Biochemist: The target is YiaD, an inner membrane lipoprotein from Capnocytophaga ochracea, possibly just one domain of it, and the binder is a nanobody.

Target sequence: MDRTYFKTGSDELTEGSEQQLKNIVAILKAYPKAAIRLGGYTDNTGSVEGNKKLSERRANSVLNKLVALGANKAQLSAQGYGAEHPLCPANDTPECKAKNRRIDIRLTAK

Starting nanobody: QVQLVESGGGLVQPGRSLRLSCAASGYIIDINLMAWYRQAPGKQRELVASILIDGTTKYADSVKGRFTISRDNGKNTVYLQMNSLKPEDTAVYYCNVNFGEYWGQGTQVTVSS

The predicted pose of the binder on its target:
Amino acid sequence: MDRTYFKTGSDELTEGSEQQLKNIVAILKAYPKAAIRLGGYTDNTGSVEGNKKLSERRANSVLNKLVALGANKAQLSAQGYGAEHPLCPANDTPECKAKNRRIDIRLTAK
Amino acid sequence: QVQLVESGGGLVQPGRSLRLSCAASGYIIDINLMAWYRQAPGKQRELVASILIDGTTKYADSVKGRFTISRDNGKNTVYLQMNSLKPEDTAVYYCNVNFGEYWGQGTQVTVSS
């Protein structure tokens, strides 16, 4: 499989999350033909449509932060998937739900 | 979770060589990118070298010709061969895989006379 799959542990920037964003920017600059898609996901709390919009807003927020750190917007795309593809399908405990609330990163061109 | 363990650092004189290793373990499905970064005191972490699954490599200008990144075929291990070390190479070196947010403790490289 040629795609890269990453999890972010939070919807909020922490020191570690900002370092991850800077790392992404550095790689995108080193590989100007590469492109990535940021995929947003939620737990199963809320409506299907609401979760899709929320997850897309979170993915776009990460995209905007990457651009602010110097990434080329042409190399980036963002999409919200809502509660689709849960990593923890039970969606039952706070810990399980937290695993499902994520941003993944896929390499779409190289 | 993903664990990254860097090793091979040390204190060496200018002009000497070191070989860094990084083992990645834990929940990693596919590794398409491995990279070495370094961070000197008071500086931002910088990309040093990267290698894609197809063997394509990229290097920072400051290390080009002196450092070589490689990976073990079929394993989750990346190496950095560092030749002709300079005091300016002094830093903690970190590996990273697939744009991940996880970092290990890093390995200290100190180049001084």

Where does the nanobody sit?

Structural biologist: Against a helix bearing the target's N23, I24 and I27, the loop residue Y31, and strands carrying I36 and I105. The binder's F99, in CDR3, lies among those isoleucines, while CDR2 meets Y31 and the framework meets N23. Numbering is sequential along each chain, not an antibody scheme. All structures and binding effects here are computed, not measured.

Biochemist: We call the best design so far the template. What does N32D in CDR1 do?

Structural biologist: It ranks better and becomes the template. N32 has no steady contact, and D32 only grazes the target's L107. The binder's W103 also gains a hydrogen bond to the target's Q20, but the contacts offer no direct explanation.

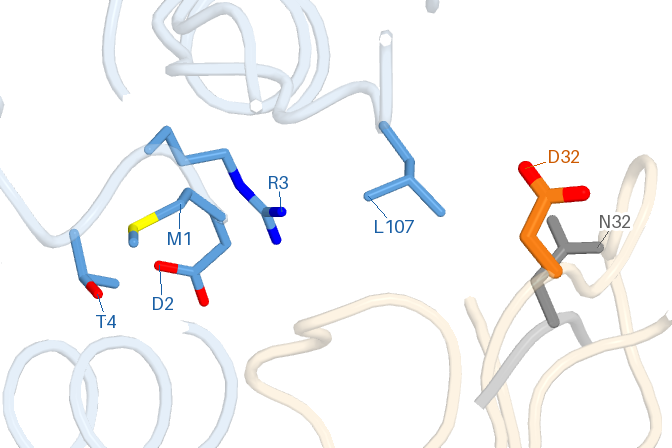
N32D near the target's M1, D2, R3, T4 and L107, with the old side chain gray, the new one orange and target residues blue. These views use one predicted model apiece and draw its polar contacts as dashes; the discussion ignores those that don't recur across predictions.

Biochemist: What about L52I with T56F, in CDR2?

Structural biologist: That variant ranks far worse. I52 lies against the target's Y31 and K110 as leucine does, and F56 makes a backbone hydrogen bond to Y31, which threonine only brushes. These contacts don't explain the drop, and either edit could be responsible.

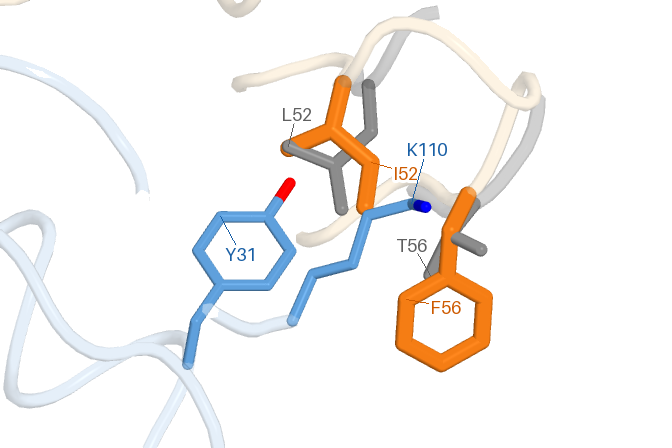
L52I and T56F with the target's Y31 and K110.

Biochemist: And K58N, also in CDR2?

Structural biologist: It ranks worse. Both side chains rest on the target's A30 and Y31. Asparagine adds a hydrogen bond to the A30 backbone, while the binder's W103 loses its bond to Q20. Lysine's longer hydrocarbon stem may cover this surface more fully.

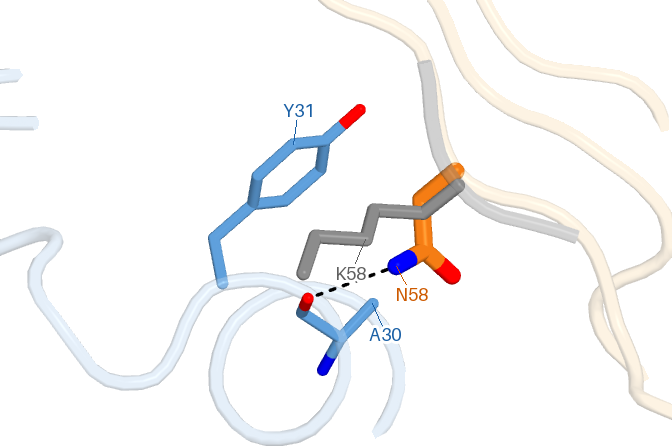
K58N beside the target's A30 and Y31.

Biochemist: How does S50D in CDR2 fare with F99L?

Structural biologist: Far worse, and no reliable pose emerges. In the template, S50 hydrogen-bonds to the target's Y31, and F99 contacts I24, I27, I36, I105 and L107. Burying a charge beside Y31 could be costly, as could shrinking the hydrophobic anchor, but the effects can't be separated.

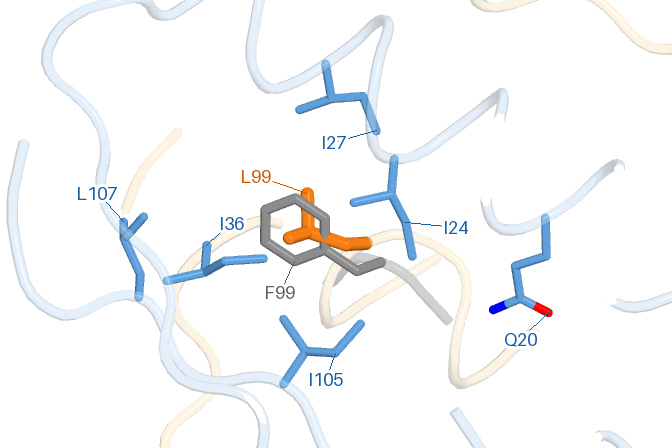
F99L with the target's Q20, I24, I27, I36, I105 and L107.

Biochemist: Suppose we pair L33Y in CDR1 with G100V in CDR3.

Structural biologist: The pair ranks far worse, with no trustworthy placement. The template's L33 sits on the target's I27, and the G100 backbone hydrogen-bonds to Q20. Tyrosine might crowd the helix, or branched valine might strain the loop.

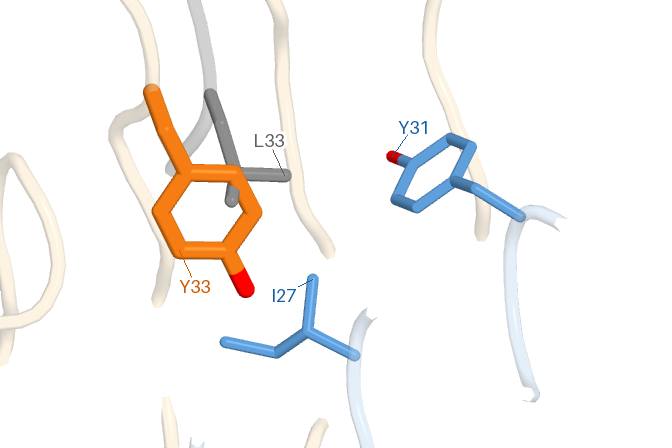
L33Y with the target's I27 and Y31.

Biochemist: What happens with L33M, L52W and F99I together?

Structural biologist: They rank far worse, and the prediction settles on no dependable pose. The original residues cover the target's I27, Y31 and the isoleucine cluster. All the replacements are hydrophobic, so shape probably matters, though no single edit can be blamed.

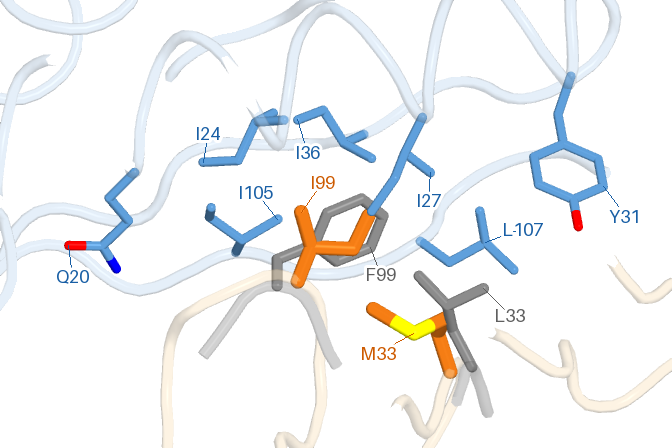
F99I and L33M with the target's Q20, I24, I27, Y31, I36, I105 and L107.

Biochemist: And G100P alone?

Structural biologist: It too ranks far worse. Glycine's backbone bond to the target's Q20 disappears, and proline just skims R3. Neighbouring F99 loses Q20 and I24, even as the binder's D32 gains a salt bridge to K110. Proline's rigid ring plausibly bends the loop and disturbs the anchor.

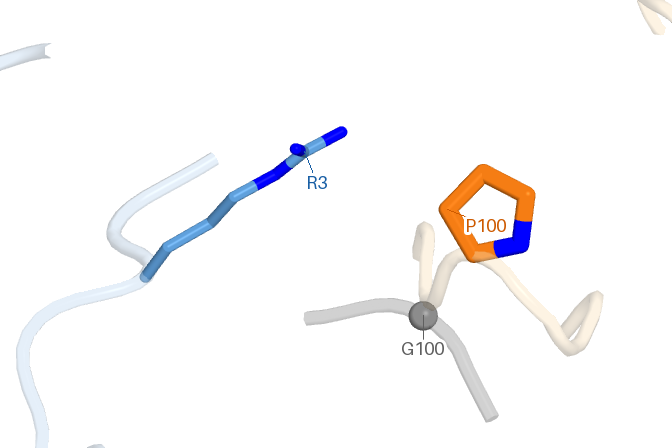
G100P near the target's R3, with the old binder laid onto the new pose.

Biochemist: What about I29G in CDR1, combined with K58N and G100S?

Structural biologist: This variant ranks about the same, so the template stays. Position 29 has no steady contact either way, N58 again bonds to the target's A30 backbone, and S100 keeps the backbone bond to Q20. Since K58N alone ranks worse, the other edits may compensate.

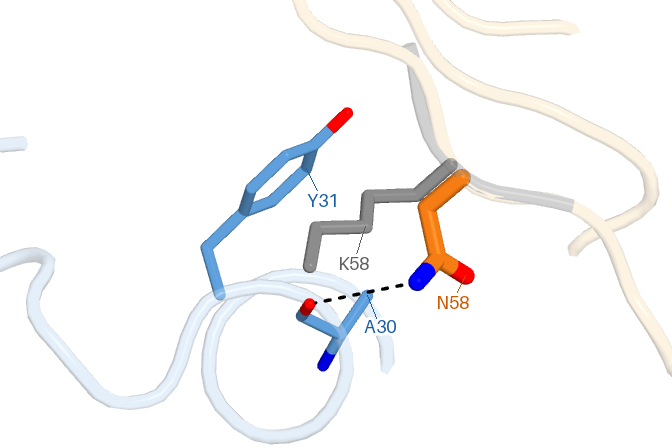
K58N with the target's A30 and Y31.

Biochemist: Does N98D in CDR3 change anything?

Structural biologist: The ranking holds roughly level, and the edit isn't kept. N98 has no steady contact, and D98 only brushes the target's I105. The binder's D32 forms a salt bridge with K110, evidently not enough to lift this variant.

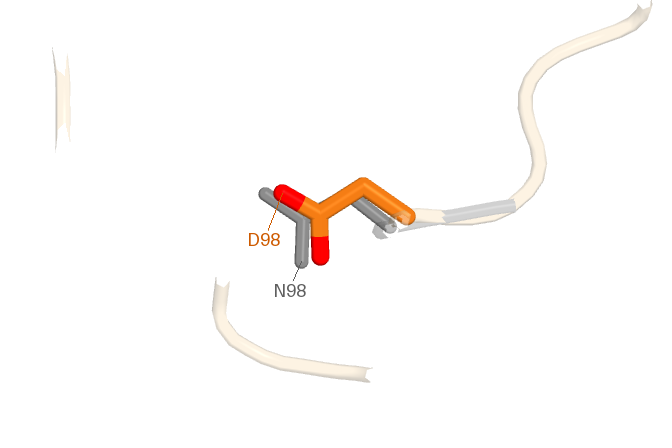
N98D, with no target residue close enough to be drawn.

Biochemist: And N98D together with G100S and E101D?

Structural biologist: That ranks better, and all three edits enter the template. D98 makes no steady contact, S100 keeps the bond to the target's Q20, and D32 bridges to K110. The clearest change is at the binder's position 101. Glutamate lies close to the target's D2, acid against acid, whereas the shorter aspartate rests on R3 and hydrogen-bonds to Y5. Relief of repulsion is a reasonable guess, though E101D isn't isolated.

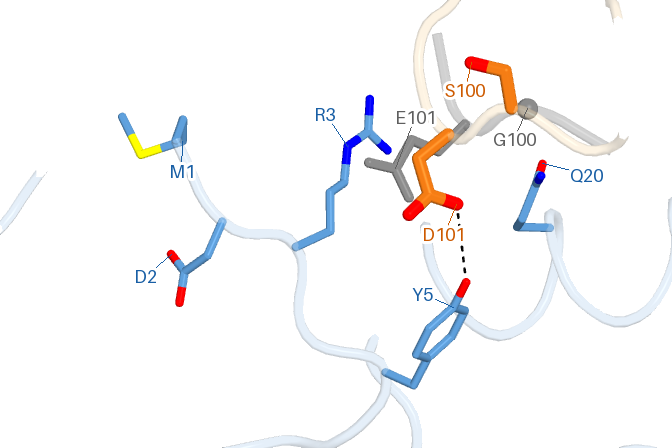
E101D and G100S with the target's M1, D2, R3, Y5 and Q20.

Biochemist: How about K58Y with D101R?

Structural biologist: The variant ranks better and takes over as the template. Y58 lies on the target's A26 and A30, where lysine touches A30 and Y31; a flat ring may suit the surface that small alanines leave open. R101 trades R3 and Y5 for packing on L87 and a salt bridge with D104, despite the target's positive R102 nearby. Elsewhere, the binder's L33 gains Y31 and Q44 gains Q19, while F99 loses its backbone bond to Q20. Either edit, or both, could supply the gain.

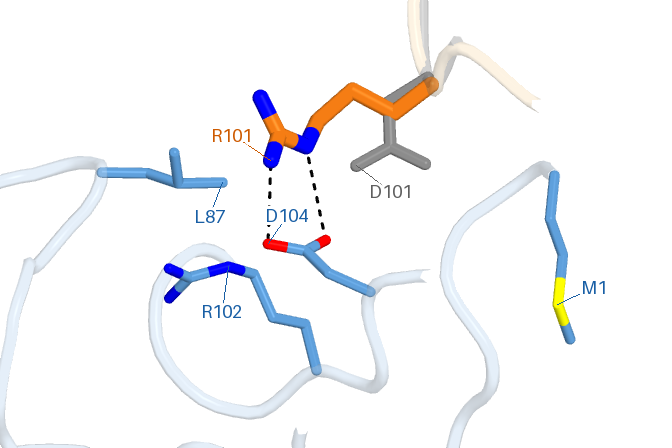
D101R with the target's M1, L87, R102 and D104, the old binder laid onto the new pose.

Biochemist: What follows from T56S, Y58K and S100G?

Structural biologist: They rank far worse, and the pose shifts. In this template T56 packs against the target's Y31 and makes a backbone bond to it, while serine scarcely reaches it. K58 gives up A26 for Y31. G100 gains a backbone bond to D2, where serine has no steady contact. A looser fit along CDR2 may contribute, but the edits are confounded.

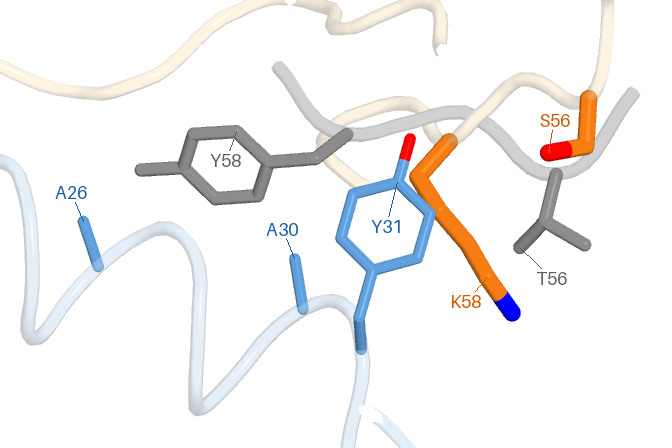
Y58K and T56S with the target's A26, A30 and Y31.

Biochemist: And L33F with Y58N?

Structural biologist: This pair ranks worse, also with a shifted pose. F33 keeps the target's I27 but loses Y31. N58 leaves A26, keeps A30 and forms a backbone bond to Y31. The binder's D32 swaps its salt bridge from K110 to R106. The new polar contacts apparently don't repay the altered packing.

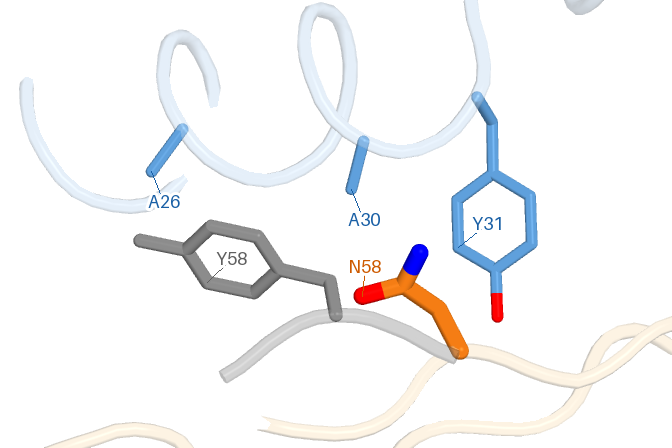
Y58N with the target's A26, A30 and Y31.

Biochemist: What does F99L do alongside S100Y?

Structural biologist: Together they rank worse. L99 retains the target's I27, I36 and I105 but misses I24. Y100, unlike serine, lies against F6, I24 and I105 and hydrogen-bonds to N23 and the Q20 backbone, while the binder's R101 loses L87. Perhaps the tyrosine only partly makes up for the missing phenylalanine ring.

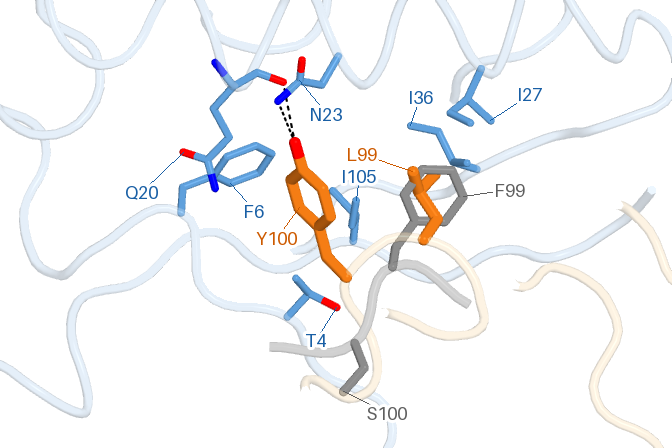
F99L and S100Y with the target's T4, F6, Q20, N23, I27, I36 and I105.

Biochemist: What about L33M by itself?

Structural biologist: It ranks far worse. Methionine keeps the target's I27 but loses Y31, and the pose shifts, breaking the binder's Q44 contact with Q19 and its R45 backbone bond to N23. Leucine's compact, branched shape seems to fit here in a way that flexible methionine doesn't.

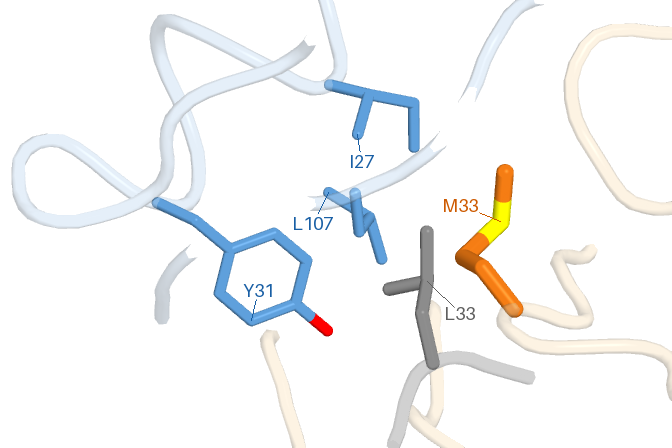
L33M with the target's I27, Y31 and L107.

Biochemist: And I51W in CDR2?

Structural biologist: That ranks far worse, with a different pose. I51 only grazes the target's Y31, and W51 lightly touches the target's L54 and R57 instead. This position usually faces the nanobody's core, so tryptophan may distort CDR2 from within.

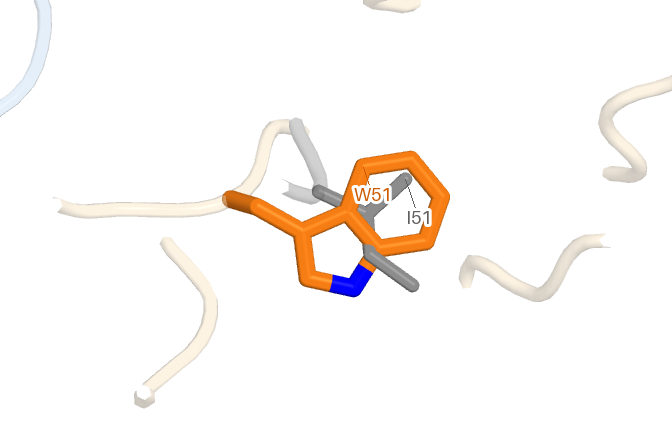
I51W, with the old binder laid onto the new pose and no target residue close enough to be drawn.

Biochemist: Which design is best overall?

Structural biologist: The template from the K58Y and D101R variant. It ranks far better than the start, with a confidently predicted interface, and carries N32D, K58Y, N98D, G100S and E101R.

Final nanobody: QVQLVESGGGLVQPGRSLRLSCAASGYIIDIDLMAWYRQAPGKQRELVASILIDGTTYYADSVKGRFTISRDNGKNTVYLQMNSLKPEDTAVYYCNVDFSRYWGQGTQVTVSS

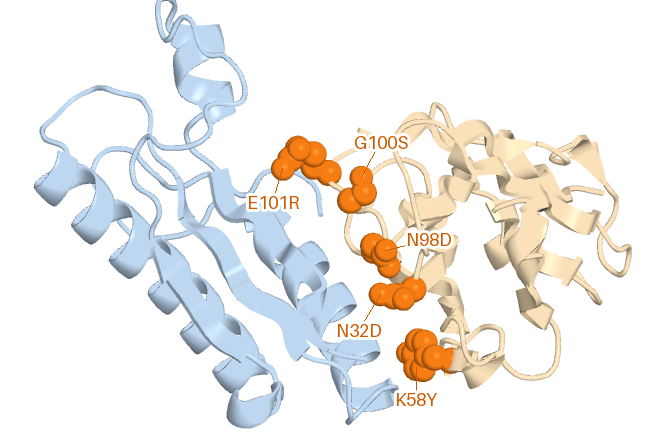
The whole final complex, with the target pale blue, the binder pale orange and side chains that differ from the start as orange spheres.

Biochemist: So what does this target want from a binder?

Structural biologist: The predictions favor a closely fitted hydrophobic centre: the binder's F99 among the target's I24, I27, I36 and I105, and leucine at 33 against I27 and Y31. The binder's S50, L52 and T56 surround Y31, and its framework Y37, R45 and L47 hold N23. At the edges, the best design offers an acid at 32 for the target's K110, tyrosine at 58 over A26 and A30, and arginine at 101 for D104, though those last two are only supported as a pair. Small glycine or serine suits position 100.

The predictions disfavor methionine at 33, tryptophan at 51, proline at 100 and, on its own, asparagine at 58. Replacing F99 or placing an acid at 50 looks risky, although those edits appear only in combinations. Extra hydrogen bonds don't appear to justify disturbing the central fit.